# Reshaping a minibinder against dTDP-4-dehydrorhamnose 3,5-epimerase

The surface covered by the binder was a largely hydrophobic stretch of β-strands on bacterial dTDP-4-dehydrorhamnose 3,5-epimerase, bordered by loops bearing polar groups. An 82-residue minibinder lay across it, making contact through three helices. All structures and binding effects described here came from computer models, and none was measured.

Target sequence: MRRETIQTVNIEGVKVKELTVHQDISDVAESLSAPGFLMEVLRDDDGLLKRFGQSTFTVAYKDTIKAFHWHQRQDDLWFVASGKAFIVLHDLREGSSTYGTTETVTAGVDNYKLILIPVGVAHGYKVVSDDPVLLFYHTTESYDSVNPDEKRIAYNDPNIGFNWESLS

Starting binder: GRVVDDEDIDLIQEDLEVLGRHMGEPVEEVREHLRRMLESEQATRGLIMFVNFAMAMDARQGRTEDFESYERILEQLRRRLQ

In silico complex, binder last:
């Protein structure tokens, strides 16, 4: 487990942690069909979750596009627990060295990742698996039903210019 | 032989409301999502992961009011995978 698996991507402040699946082992003569596994998802020493506000899960089905959202005051930490998704990120921060950058991260079963999405980075995803995508998102702020911190941009916004049809 | 497919998850209203709070959905939507998710082994395992996480987070915060619901939900999900 040494040599941290957390990587930066092109967009400033976005971090990706590759997760390791550990199969359950009872002794050296283990069954190949053992039903359990261990996966360390989030550690306090990862430096990803600055504070805990709320955890939510959502489900989306084959070919669904949910995009784009961004926040003024919260970071999101995403984990795709089922299916396969293409996650699309776009940097809206005019003071960022990566302003206007768009990039895609793939995640899901057999490719488990945590993805830290900072304030001001637009995010969305497309489900490309037959299995539903189950998305856990941990946020640094609790949801405020009176003044929700949820900004939206159309999935096909011409200023972002992302072609969702290219994902399959 | 009449091997009846019992796709219905045996959860009470309270358990569905717990899931609904975590999903931000009313119980009717939770039922429909469960029906669709539980056709997928991956989604069923993913939901088990979430419920275990939610229970652990509640425990860290000293909140115990949903534990019986979490345990009933986990029992049903695990039975589905057998």
């Amino acid at each position: 487990m040494r040599r941290e698996t957390i990587q930066t991507v092109n967009i400033e402040g976005v971090k990706v942690k590759e997760l390791t699946v550990h199969q359950d082992i009872s002794d050296v003569a283990e069954s190949l069909s053992a039903p359990g596994f261990l996966m360390e998802v989030l550690r306090d020493d990862d430096g990803l979750l600055k504070r805990f506000g709320q955890s939510t899960f959502t489900v989306a089905y084959k070919d669904t596009i949910k995009a784009f959202h961004w926040h003024q005051r919260q970071d999101d930490l995403w984990f795709v627990a089922s299916g396969k998704a293409f996650i699309v990120l776009h940097d809206l921060r005019e003071g960022s060295s990566t302003y206007g950058t768009t990039e895609t991260v793939t995640a899901g079963v057999d490719n488990y990742k945590l993805i830290l999405i900072p304030v001001g980075v637009a995010h969305g995803y497309k489900v490309v698996s037959d299995d539903p995508v189950l998305l856990f998102y941990h946020t640094t702020e609790s949801y405020d039903s009176v003044n929700p911190d949820e900004k939206r941009i159309a999935y096909n916004d011409p200023n972002i210019g992302f072609n969702w049809e290219s994902l399959s | 032989g009449r091997v009846v497919d019992d796709e219905d998850i045996d959860l009470i209203q309270e358990d569905l409301e717990v899931l609904g709070r975590h999903m931000g959905e009313p119980v009717e939507e939770v039922r429909e999502h469960l029906r669709r998710m539980l056709e997928s082994e991956q989604a069923t395992r993913g939901l088990i992961m979430f419920v275990n996480f939610a229970m652990a987070m509640d425990a860290r915060q000293g909140r115990t009011e949903d534990f019986e619901s979490y345990e009933r939900i986990l029992e049903q999900l695990r039975r589905r995978l057998q």

The target's Phe57, Val59, Leu134 and Phe136 formed the middle of the site, with Tyr61 and Asp131 in neighbouring loops. Each round altered the parent sequence, meaning the best binder up to that point, and was compared with it.

## Round 1: position 42

Arginine went in place of the binder's Gln42, which had hydrogen-bonded to the target's Asp131 and Gly83 backbone and rested against Val109. Predicted binding was far weaker, and the change was dropped. Arginine kept only the Val109 contact. Although its charge might seem to suit Asp131, it was probably too long to reproduce glutamine's hydrogen bonds.

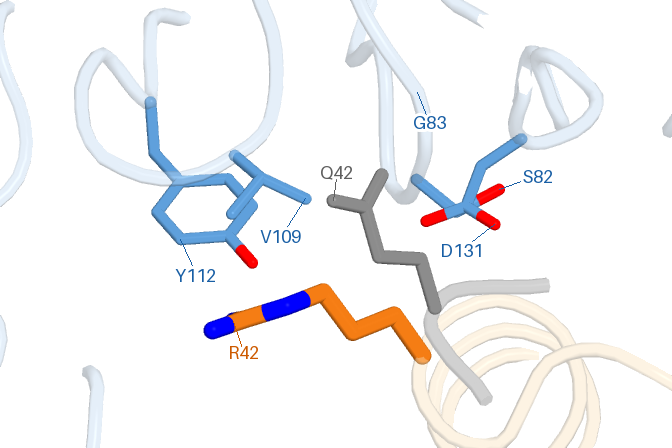
Arginine (orange) in place of Gln42 (gray), with target residues in blue, including Gly83, Val109 and Asp131. In every panel, a dashed line is a polar contact in that particular model; the description keeps to bonds found in a majority of the models.

## Round 2: position 50

The binder's Phe50, lying against the target's Thr56, Phe57 and Phe136, became methionine. This weakened predicted binding sharply, so phenylalanine stayed. Methionine reached both target rings but lost Thr56, suggesting that a flexible chain covered these strands less well than a broad, flat ring.

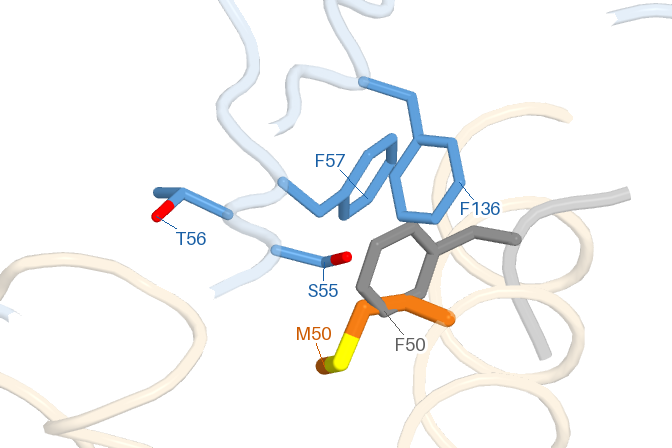
Methionine in place of Phe50, near the target's Thr56, Phe57 and Phe136.

## Round 3: positions 19 and 45

The binder received alanine in place of Leu19, which had touched the target's Phe57, and threonine in place of Arg45, which had no consistent target partner. The pair was set aside with much weaker predicted binding. The model could not place this variant reliably. Lost hydrophobic bulk or a destabilized helix may have contributed, but the changes could not be separated.

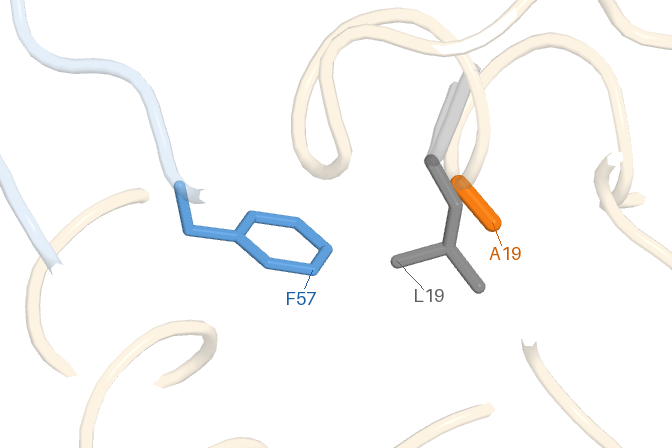
Alanine in place of Leu19 near the target's Phe57, with the variant overlaid on the earlier pose.

## Round 4: position 46

Alanine was tried in place of the binder's Gly46, which had only grazed the target's Ala81, Leu134 and Phe136. Predicted binding was stronger, and this variant became the parent sequence. The added methyl group settled against Ala81 and Leu134, probably filling a small hydrophobic hollow while also steadying the helix. The gain came despite a lost hydrogen bond between the binder's Ala43 backbone and the target's Ser82.

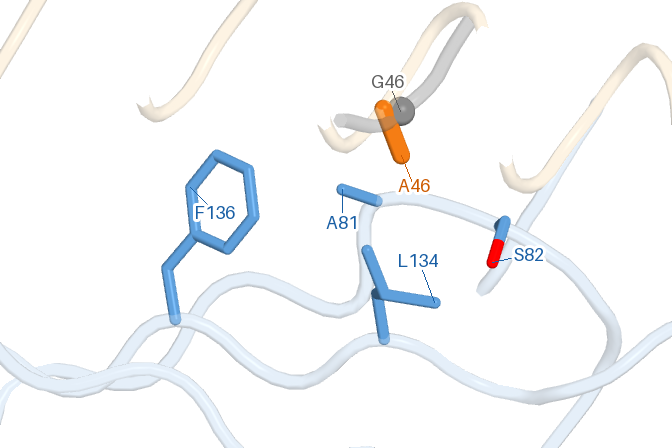
Alanine in place of Gly46, beside the target's Ala81, Leu134 and Phe136.

## Round 5: positions 43 and 46

Glycine replaced the binder's Ala43, which sat against the target's Pro132, and aspartate replaced Ala46, next to the target's Ala81 and Leu134. Predicted binding fell steeply, and both alanines were retained. No dependable binding position emerged. Burying a charge among hydrophobic groups is costly, and glycine can loosen a helix, so either change could have been responsible.

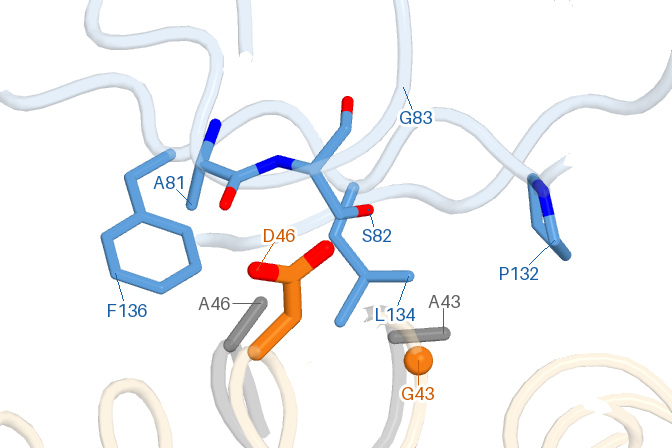
Aspartate in place of Ala46 and glycine in place of Ala43, overlaid on the earlier pose near the target's Ala81, Pro132 and Leu134.

## Round 6: position 33

The binder's His33 had touched the target's Val59 and Tyr61 and hydrogen-bonded to the latter. With phenylalanine in its place, predicted binding was much weaker, and the parent sequence stood. Only a bond from the binder's backbone to Tyr61 appeared at this position, and the binder's Met37 lost the target's Val59 and Leu134. The larger, nonpolar ring apparently could not stand in for histidine and unsettled the second helix.

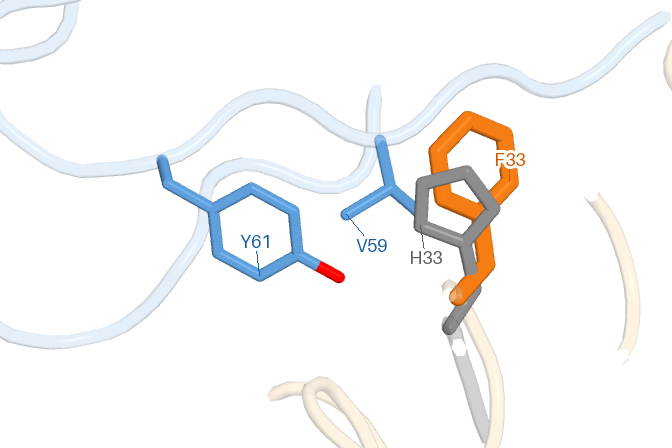
Phenylalanine in place of His33, near the target's Val59 and Tyr61.

## Round 7: positions 46 and 53

The binder's Ala46, against the target's Ala81 and Leu134, returned to glycine, while methionine replaced Phe53, which had contacted the target's Ser55 and His138. Weaker predicted binding ruled the pair out. Glycine again made only glancing contact, and methionine kept His138 but traded Ser55 for Phe136. Given round 4, the missing methyl group could explain the decline, leaving methionine's own effect uncertain.

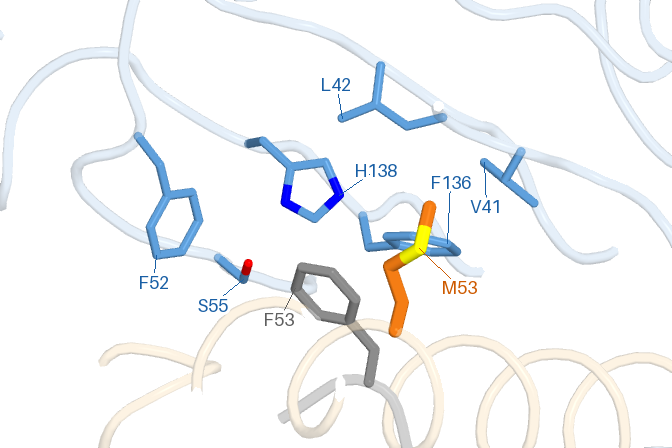
Methionine in place of Phe53, near the target's Ser55, Phe136 and His138.

## Round 8: position 22

Phenylalanine went in place of the binder's His22, which had leaned on the target's Phe57 and shared a backbone-to-backbone hydrogen bond with it. Predicted binding was essentially unchanged, and histidine was kept. The new ring still met Phe57, although the hydrogen bond disappeared. Ring contact may have mattered more here than that bond.

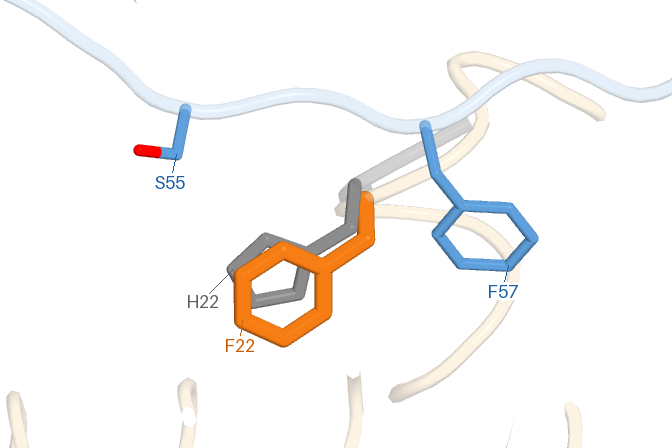
Phenylalanine in place of His22, by the target's Ser55 and Phe57.

## Round 9: position 19

Serine replaced the binder's Leu19, which in this parent sequence only brushed the target's Phe57. The result was far weaker predicted binding, so leucine remained. Serine found no lasting partner, the binder's His22 lost its hold on Phe57, and its Phe50 lost the target's Thr56. Leucine may therefore have supported the binder's own core, holding other residues in position.

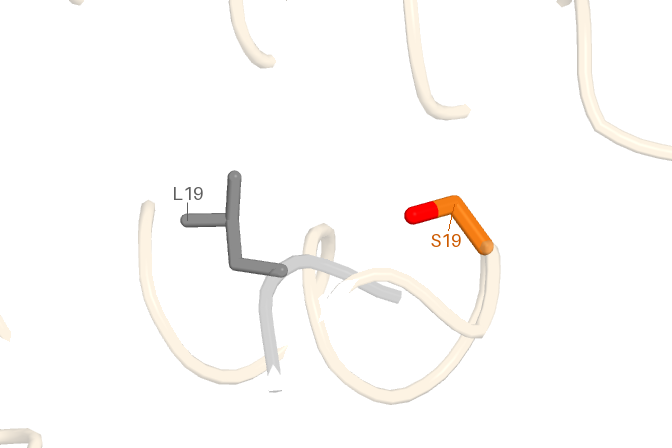
Serine in place of Leu19, with the old binder overlaid on the new pose and no target residue near enough to draw.

## Round 10: position 42

Asparagine was put in place of the binder's Gln42, the partner of the target's Gly83, Val109 and Asp131. Predicted binding weakened, and the change was discarded. Asparagine still hydrogen-bonded to Asp131 but reached neither of the others. Together with round 1, this suggested that the loops called for an amide of glutamine's length.

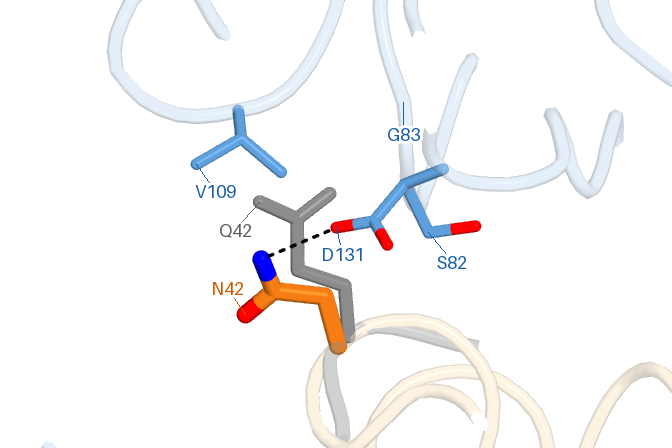
Asparagine in place of Gln42, near the target's Gly83, Val109 and Asp131.

## Round 11: position 49

The binder's Met49, which spanned the target's Phe79 and Phe136, became isoleucine. The variant was predicted to bind more weakly and was not kept. Isoleucine touched Phe136 alone, probably because its shorter, branched side chain lacked the reach for Phe79.

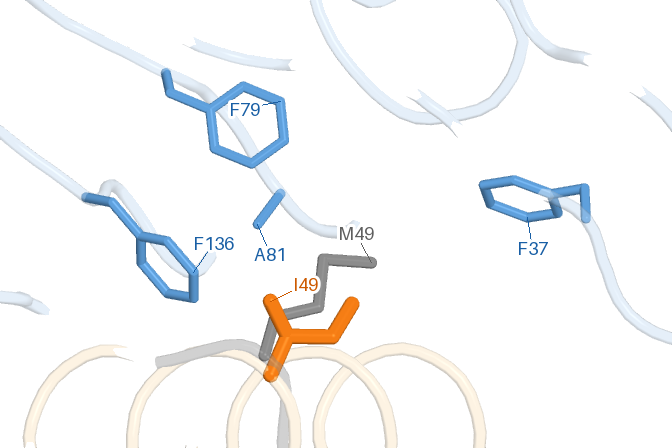
Isoleucine in place of Met49, near the target's Phe79 and Phe136.

## Round 12: position 36

Glutamate took the place of the binder's Arg36, which lay against the target's Tyr61. Predicted binding dropped a long way, and arginine stayed. Glutamate still touched Tyr61, so the contacts did not explain the loss. One possibility was that a positive charge suited the face of that aromatic ring better than a negative one.

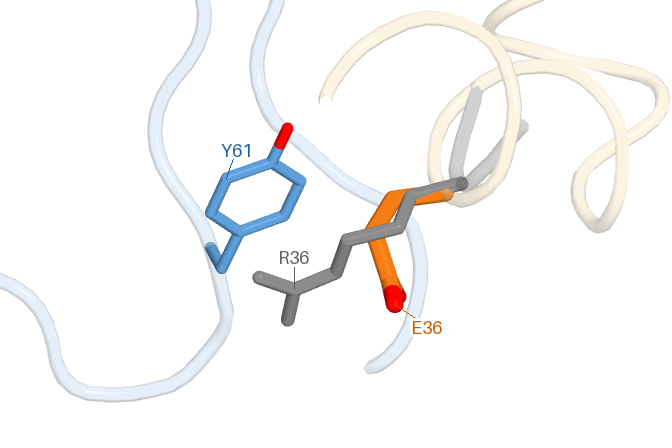
Glutamate in place of Arg36, beside the target's Tyr61.

## Round 13: positions 43 and 46

Leucine replaced the binder's Ala43, at the target's Pro132, and arginine replaced Ala46, at the target's Ala81 and Leu134. Predicted binding was far weaker, and neither was adopted. The binder's placement became uncertain. The third helix ran close to the target here, so either larger side chain might have prevented it from seating.

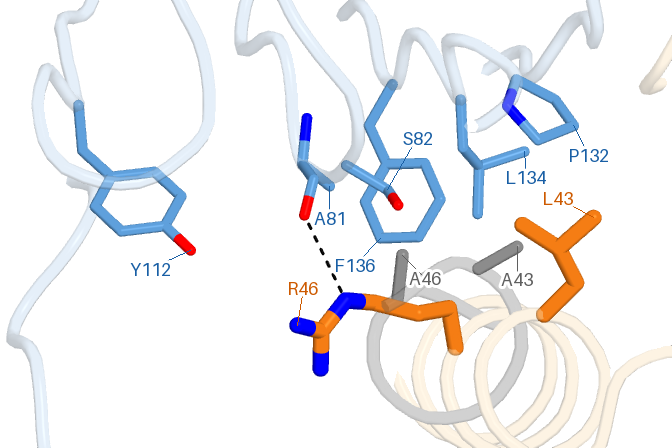
Arginine in place of Ala46 and leucine in place of Ala43, near the target's Ala81, Pro132 and Leu134.

## Round 14: position 46

Valine alone went in place of the binder's Ala46, the neighbour of the target's Ala81 and Leu134. A large loss in predicted binding left the parent sequence as it was. Valine kept both contacts and added the target's Ser82, so contacts alone did not account for the result. The hollow probably had room for little more than a methyl group, and valine also suits helices less well than alanine.

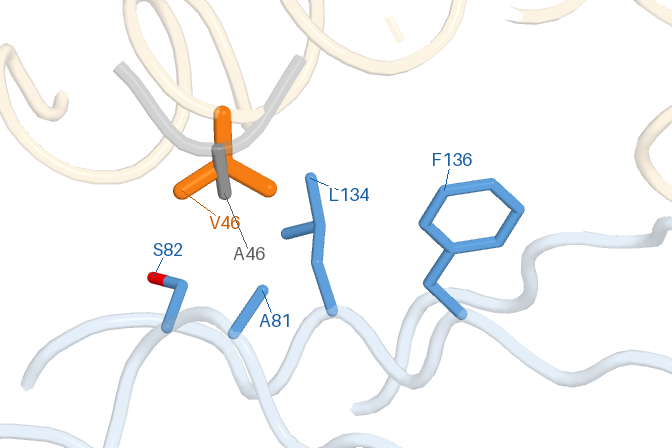
Valine in place of Ala46, among the target's Ala81, Ser82 and Leu134.

## Round 15: positions 37 and 50

Isoleucine replaced the binder's Met37, which touched the target's Val59 and Leu134, and tyrosine replaced Phe50, which now covered the target's Ser55, Thr56, Phe57 and Phe136. Predicted binding grew stronger, and both changes entered the parent sequence. Isoleucine preserved methionine's contacts, while tyrosine kept the ring's contacts and added hydrogen bonds to the backbone of Ser55 and Thr56. Satisfying those polar groups was a plausible benefit, as was isoleucine's lower flexibility, but neither change was tested alone.

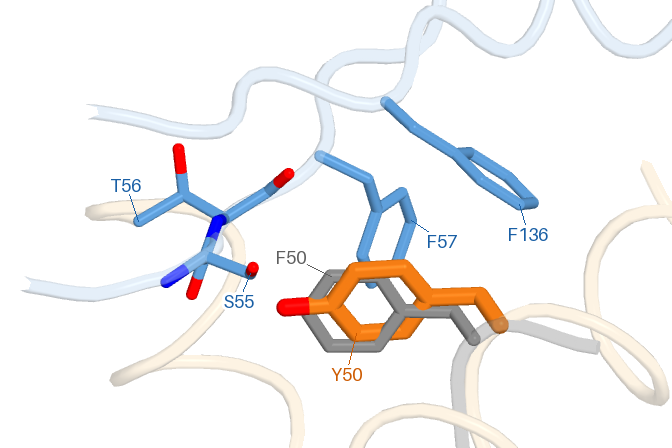
Tyrosine in place of Phe50, against the target's Ser55, Thr56, Phe57 and Phe136.

## Round 16: positions 19 and 47

Methionine went in place of the binder's Leu19, which skimmed the target's Phe57, and isoleucine in place of Leu47, which touched the target's Phe57 and Leu134. Predicted binding was weaker, so both leucines stayed. Methionine met Phe57 more fully and isoleucine kept leucine's partners, but the binder's Tyr50 lost some contact with the target's Ser55. Either change may have shifted how the helices fitted together.

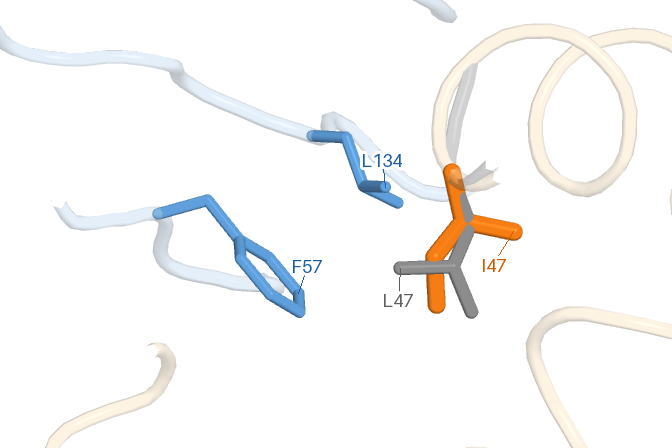
Isoleucine in place of Leu47, near the target's Phe57 and Leu134.

## The final design

The best design came from round 15 and carried alanine in place of Gly46, isoleucine in place of Met37 and tyrosine in place of Phe50. Its interface was modelled with confidence, and its predicted binding was far stronger than the starting binder's.

Final binder: GRVVDDEDIDLIQEDLEVLGRHMGEPVEEVREHLRRILESEQATRALIMYVNFAMAMDARQGRTEDFESYERILEQLRRRLQ

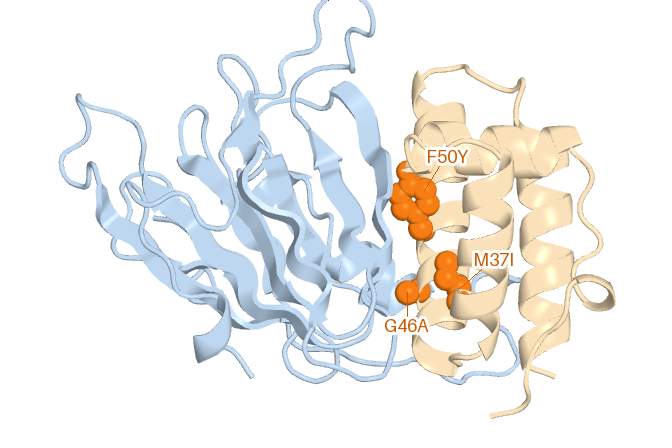
The final complex, with the target pale blue, the binder pale orange and side chains differing from the start as orange spheres.

## What this target wants from a binder

The predictions favored a close hydrophobic fit over the target's strands. On the binder, that meant alanine at 46 against the target's Ala81 and Leu134, a long methionine at 49 reaching Phe79 and Phe136, and an aromatic ring at 50 against Phe57 and Phe136. Tyrosine at 50, paired with isoleucine at 37, did best. Leucine was preferred at 19, apparently as internal support, while 22 accepted either histidine or phenylalanine.

At the loops, the models favored the binder's Gln42 bridging the target's Gly83 and Asp131, and its His33 and Arg36 beside the target's Tyr61. They argued against a longer or shorter side chain at 42, a nonpolar ring at 33, a negative charge at 36, a small polar residue at 19, and anything bulkier than alanine at 46.